Residue replacements in a minibinder against a SnoaL-like protein

The target is a SnoaL-like domain-containing protein from Gammaproteobacteria.

Target sequence: MNTSMLEIIDKQHIQELQNHYSYSIDSGRYDNLDAMFTPNATYNFITGFTDNIEALKQTIREALQPLKTSQHINGNQWAEIEGDFAKAGCYFTVHMHREGLVDGEHFEMGGRYDDELTRTSDGWRFSKRTITILWSDGNRKVRWQDQ

Starting binder sequence: MSLDEERKIFRILKEILLKLARFIVNDLDVDSEEFLRYIREARRLARELGANVSNREFRDIMEEVRKIYRKNGGRLSREELVEYIVKYLFDYPI

Backbone model:
């Protein structure tokens, strides 16, 4: 298998990982994340970070589980492979729907994931993910947990 | 914008939110020019961080945090109130 084919395979696996993350959290399969991150991985955002996969899963569960639907769509995915390390990224949009809110049942955001990854014996895993929110629109109460 | 740059803006926003929390703790007039000025500045900074929040939405956030303060018997610090405001604005680790 030539070098060009190996790189294509790696890029395909990383793209699938990016998409599987989004599909897993939107489908309530939060334990899927255990296989997507290295043990010391960090997830970074403006208000802080976590280096604990169980804390990350709990935060995501609290945000998304009360919704009727959440839908992340990734786009402009890219990856750059250097041996057993990679950098990758994509844009995303997410639509959130919560029934029963008189001021509007929908909220959406657009943003970007910036990723670092490591090839492990079990495949590629995120070692660092950074989320940046670029815009938001709709009824913010959709996200409020104590309604 | 880099994460470091966003965090600098977020620290400035938190200072404004601390001033807003004082209105809850001290039961100050939320229709005052001072309150409205802080709301406008907080909204501008939140927008730079991806949170497009209307005046009505921000006032709803402040009222919800006031209810939490009263439900807790007035025992929350301004810093703890700011944590609730931030959660309502930005809790997106998804």
């Amino acid at each position: 298998m030539n070098t060009s084919m190996l790189e294509i395979i790696d890029k395909q696996h990383i793209q699938e990982l990016q998409n599987h993350y989004s599909y897993s959290i939107d489908s309530g399969r939060y334990d899927n994340l255990d296989a997507m991150f290295t043990p010391n991985a960090t997830y970074n955002f403006i208000t802080g970070f976590t280096d604990n996969i169980e804390a990350l899963k709990q935060t995501i569960r609290e945000a998304l589980q009360p919704l009727k639907t959440s839908q992340h769509i990734n786009g402009n995915q890219w990856a750059e492979i250097e041996g057993d390390f990679a950098k990758a990224g994509c844009y995303f949009t997410v639509h959130m729907h919560r029934e029963g809110l008189v001021d509007g049942e929908h909220f959406e955001m657009g943003g970007r994931y910036d990723d670092e990854l490591t090839r492990t014996s079990d495949g590629w895993r995120f070692s660092k993910r950074t989320i940046t929110i670029l815009w938001s629109d709709g009824n913010r109460k959709v996200r409020w947990q104590d309604q | 914008m880099s994460l470091d740059e966003e965090r600098k803006i977020f620290r400035i926003l938190k200072e404004i939110l601390l001033k807003l929390a004082r209105f809850i703790v001290n039961d100050l007039d939320v229709d005052s020019e001072e309150f409205l000025r802080y709301i406008r500045e907080a909204r501008r900074l939140a927008r730079e961080l991806g949170a497009n929040v209307s005046n009505r939405e921000f006032r709803d956030i402040m009222e919800e945090v006031r209810k939490i303060y009263r439900k807790n018997g007035g025992r929350l610090s301004r810093e703890e109130l700011v944590e609730y405001i931030v959660k309502y604005l930005f809790d997106y680790p998804i």

Every structure and outcome here comes from computational prediction, not from measurement.

1. The starting binder, the first template, receives L49F and E64L. Its helical residues L49 and E64 rest against target I46 and W144, respectively. The pair is expected to hurt and is dropped. Both new side chains keep those partners, but binder L3 and E6 lose contact with I46, suggesting that the larger phenylalanine crowds the first helix.

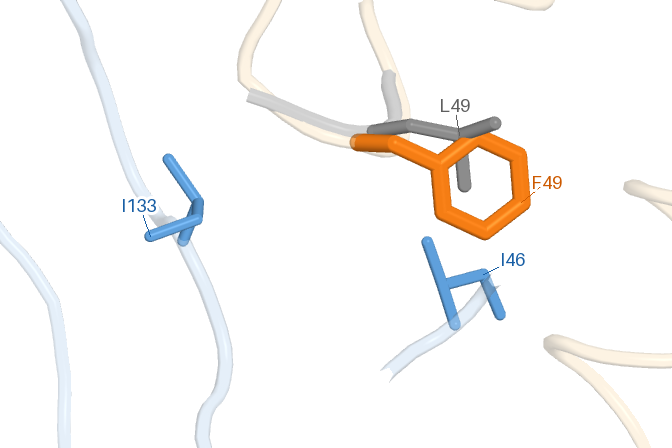
L49F near target I46 and I133, with the old side chain gray, the new one orange and target residues blue. These views use one predicted model apiece and draw its polar contacts as dashes; the text counts only contacts that most of the models share.

2. This round combines E6W, in the first helix beside target I46, with P93A, in the tail against target F45 and T59. The modelled interface deteriorates sharply. W6 still meets I46, but A93 only grazes the target, and binder R7 loses its hydrogen bond to the F45 backbone. Either tryptophan's bulk or the loss of proline's rigid ring could be responsible.

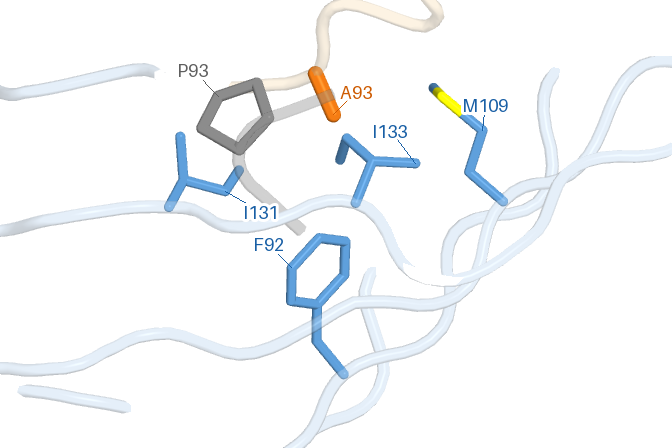
P93A near target F92, M109, I131 and I133, with the old binder laid onto the new pose.

3. G50V changes a loop residue whose backbone hydrogen-bonds to target S136, while E57L changes a helical residue lying against target R140. Together they are predicted to be very harmful. No reliable placement of the binder emerges, so contacts cannot explain the result. Branched valine may fit the loop poorly, or leucine may forfeit attraction to the arginine.

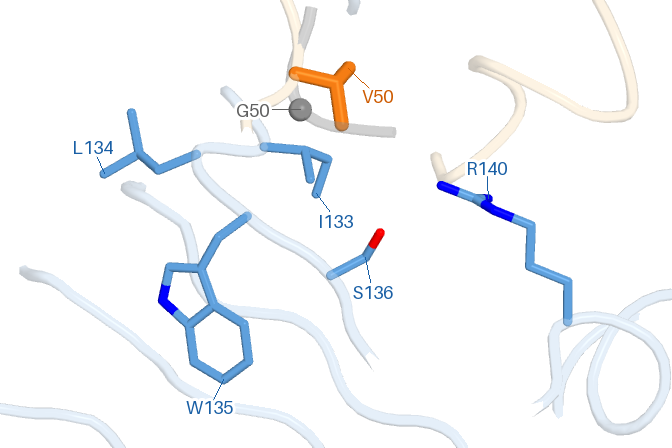
G50V near target I133, L134, W135, S136 and R140.

4. The loop replacements A51S and F90L follow. A51 brushes target S136 and R140, and F90 leans on target I46. The modelled interface deteriorates. S51 gains a hydrogen bond to R140, but L90 leaves I46 and only skims target T47. The polar gain may not repay the lost hydrophobic packing.

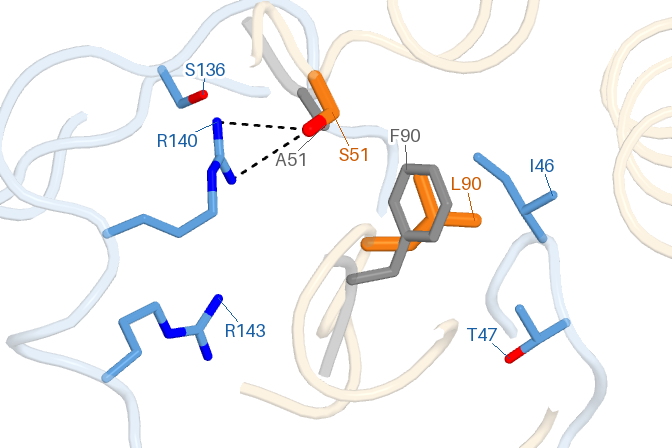
F90L and A51S near target I46, T47, S136, R140 and R143.

5. E64D shortens a side chain touching target W144, and Y92I replaces a tail residue touching target I133. These replacements are expected to hurt. D64 scarcely reaches W144, while I92 meets target T59 and makes a backbone hydrogen bond to target R143. Lost reach may matter, although leucine at 64 kept its contact in another unfavorable pair.

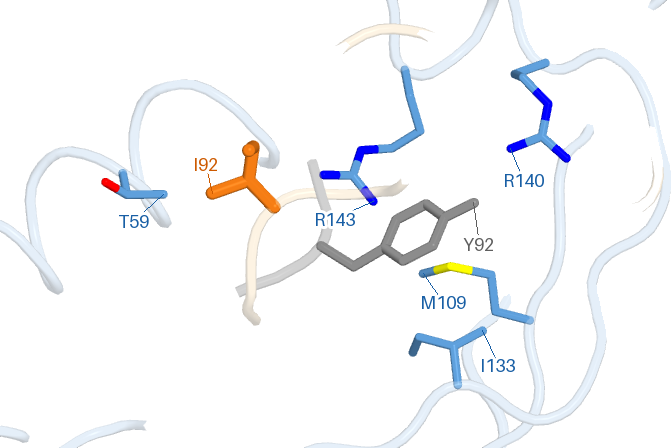
Y92I near target T59, M109, I133, R140 and R143.

6. L3R and E6D both alter the first helix, where L3 covers target F45, I46 and T130, and E6 adjoins I46. The combination is predicted to be harmful, leaving the starting binder as the template. Both new residues make only glancing contact, and binder R7 loses its hydrogen bonds to the backbone of target F45 and G48. Packing at positions 3 and 6 probably helps hold R7 in place.

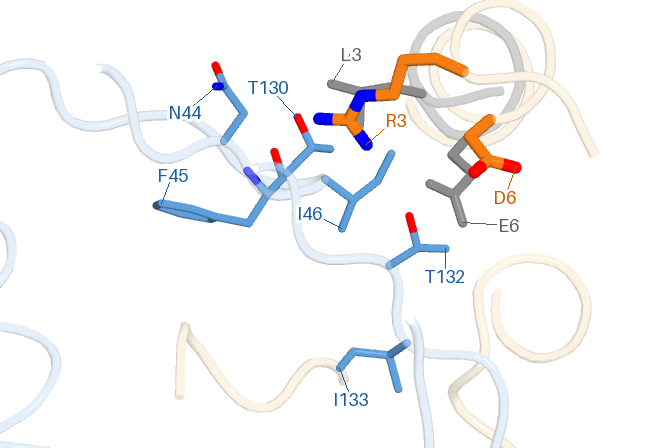
L3R and E6D near target N44, F45, I46, T130 and T132.

7. Next come G50A and Y88L. The backbone of G50 bonds to target S136, and Y88, in the fourth helix, lies against target W144. The modelled interface improves, and this variant becomes the template. A50 retains the bond and adds packing against target I133 and L134. L88 stays against W144 and gains a backbone hydrogen bond to it. A methyl group plausibly suits the hydrophobic strand, but either replacement could supply the benefit.

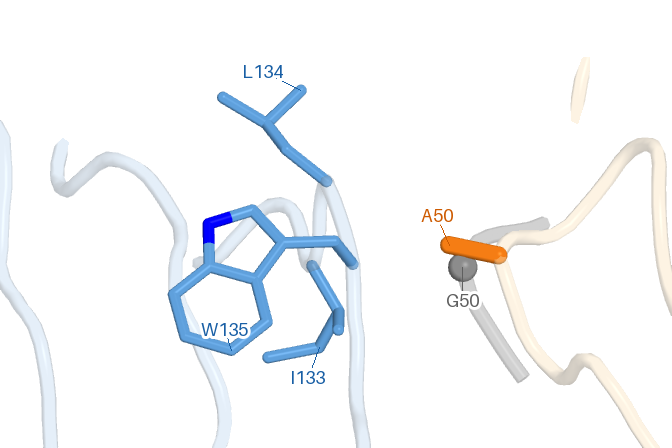
G50A near target I133, L134 and W135.

8. A50L and A51Y enlarge neighboring loop residues. A50 contacts target I133, L134 and S136, whereas A51 hardly reaches the target. The change is expected to hurt and is set aside. L50 keeps only L134, losing the S136 bond, and Y51 takes over I133. Binder F90 also leaves target I46. As the valine variant suggested, this loop seems to have little spare room.

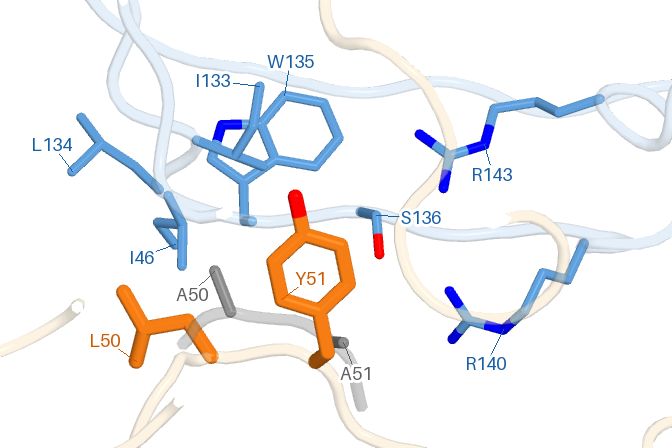
A50L and A51Y near target I46, I133, L134, S136 and R140.

9. K87S and D91G remove charged side chains. Helical K87 hydrogen-bonds to target Q145, while D91, in the tail, touches target M109 and forms a salt bridge with target R143. The pair is predicted to be harmless but brings no clear gain, so the template stands. Those interactions disappear, and the backbone of binder F90 bonds to R143 instead. Either the charges contribute little or the new contacts compensate.

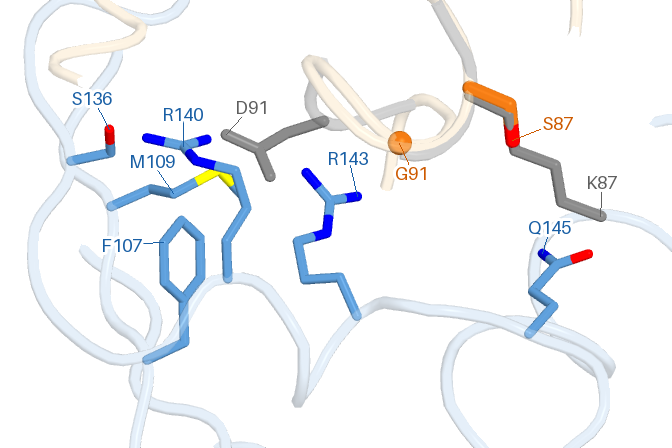
D91G and K87S near target M109, R143 and Q145.

10. In this round, L49D accompanies F90L. Both original residues sit against target I46, and F90 also meets target T47. The modelled interface deteriorates severely, and the binder's position becomes too uncertain for contacts to be read. Placing aspartate's charge beside hydrophobic I46 is a likely cost, though its effect cannot be separated from that of F90L.

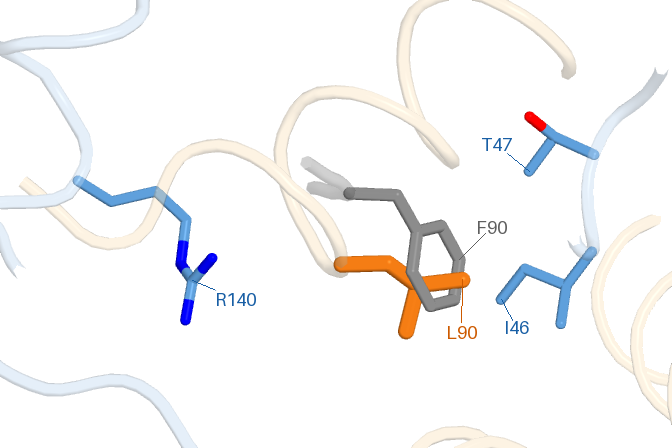
F90L near target I46, T47 and R140, with the variant laid onto the template's pose.

11. E6Q and D91P each remove a negative charge, from a residue beside target I46 and from the salt bridge partner of target R143, respectively. The replacements are predicted to be helpful, and both enter the template. Q6 still touches I46, and P91 rests against R143 without a salt bridge. The contacts offer no clear explanation. Glutamine may suit the nonpolar surroundings while preserving length, and proline may stiffen the tail.

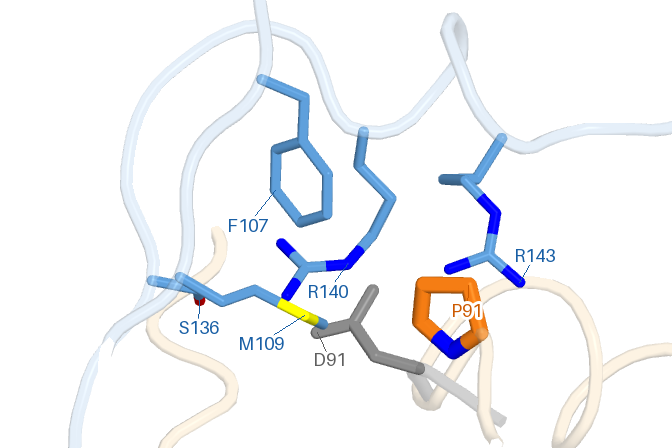
D91P near target F107, M109, R140 and R143.

12. F10L and Y92A trim aromatic side chains: F10, in the first helix, touches target T47, and Y92 now touches target F45. This pair is expected to help and is carried forward. L10 reaches both I46 and T47 of the target, while A92 keeps F45 and adds a backbone hydrogen bond to target R143. The backbone bond to target Y43 passes from binder I94 to P93, and I94 gains one to target H72. Smaller side chains may let the tail settle more favorably.

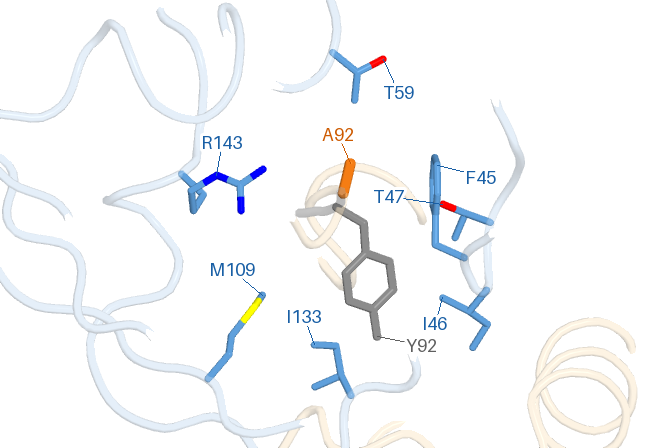
Y92A near target F45, I46, T47, T59 and R143.

13. L10N and P91K introduce polar side chains where L10 meets target I46 and T47 and P91 meets target R143. The result is predicted to be strongly harmful. N10 loses T47, and although K91 makes a backbone bond to R143 and reaches target W144, binder L88 loses its bond to W144. The tail's recent bonding changes at target Y43 and H72 also reverse. Poorer hydrophobic packing, a looser tail or repulsion between lysine and arginine could each contribute.

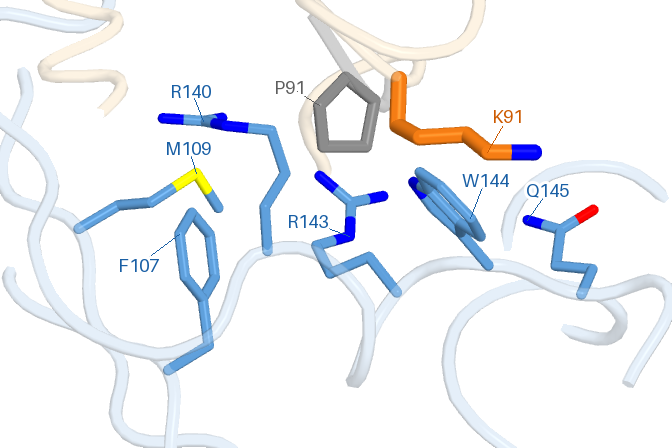
P91K near target R140, R143, W144 and Q145.

14. L3H is paired with F90W. L3 spans target N44, F45, I46 and T130, while F90 now only brushes target I46 and T47. The modelled interface deteriorates. H3 loses N44, W90 gains no firm contact, and binder R7 again loses its bonds to the target backbone. The parallel with L3R suggests that leucine helps seat the first helix.

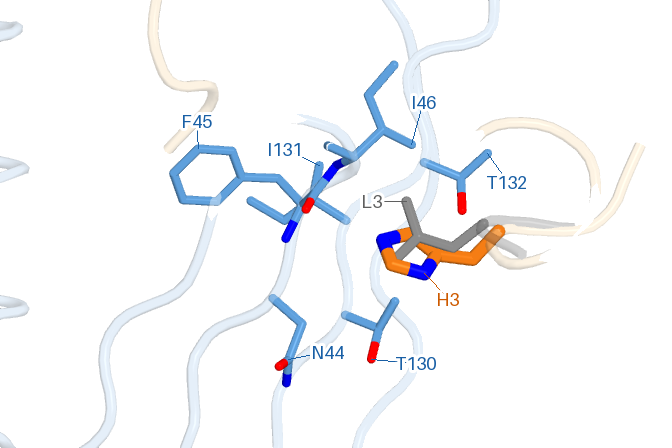
L3H near target N44, F45, I46 and T130.

15. I68S and L89D replace hydrophobic residues in the third and fourth helices. I68 has no persistent target contact, and L89 bonds to target R140 through its backbone. The pair is expected to hurt greatly and is discarded. No dependable binding arrangement is found, so there are no contacts to interpret. The original side chains may support the binder's own fold.

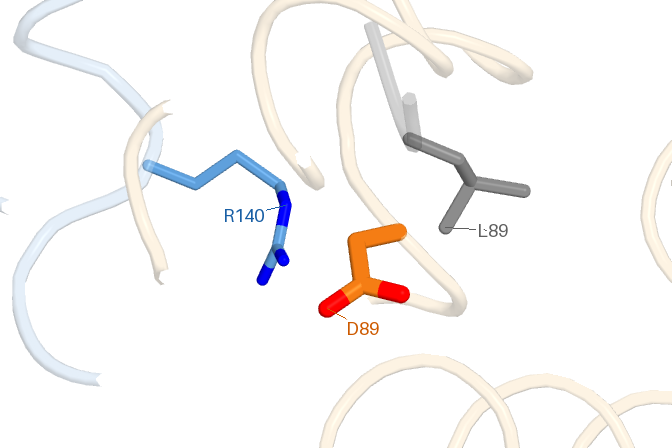
L89D near target R140, with the variant laid onto the template's pose.

The best design is the template from round 12, carrying E6Q, F10L, G50A, Y88L, D91P and Y92A. Its interface is confidently modelled and is predicted to be far better than the starting one.

Final binder sequence: MSLDEQRKILRILKEILLKLARFIVNDLDVDSEEFLRYIREARRLARELAANVSNREFRDIMEEVRKIYRKNGGRLSREELVEYIVKLLFPAPI

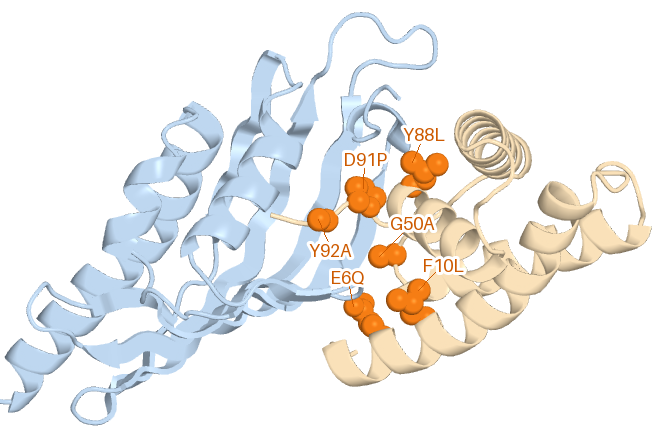
The final complex, with the target pale blue, the binder pale orange and side chains that differ from the start as orange spheres.

Because replacements come in pairs, preferences at single positions remain inferences. Around target F45, I46 and T47, the predictions favor leucines at binder positions 3, 10 and 49, glutamine at 6, and R7 bonding to the target backbone. Beside target I133 to S136, they favor a small alanine at 50. At target R143 and W144, they favor binder L88, rigid P91 and compact A92. Binder P93 and I94 complete the tail, with nonpolar packing and backbone hydrogen bonds to target Y21, Y43, H72 and Y113.

The predictions disfavor bulky residues at binder positions 6 and 50, polar substitutes for the leucines at 3, 10 and 49, and replacement of E64, F90 or P93. They also favor keeping I68 and L89 hydrophobic, whereas the salt bridge from position 91 appears dispensable.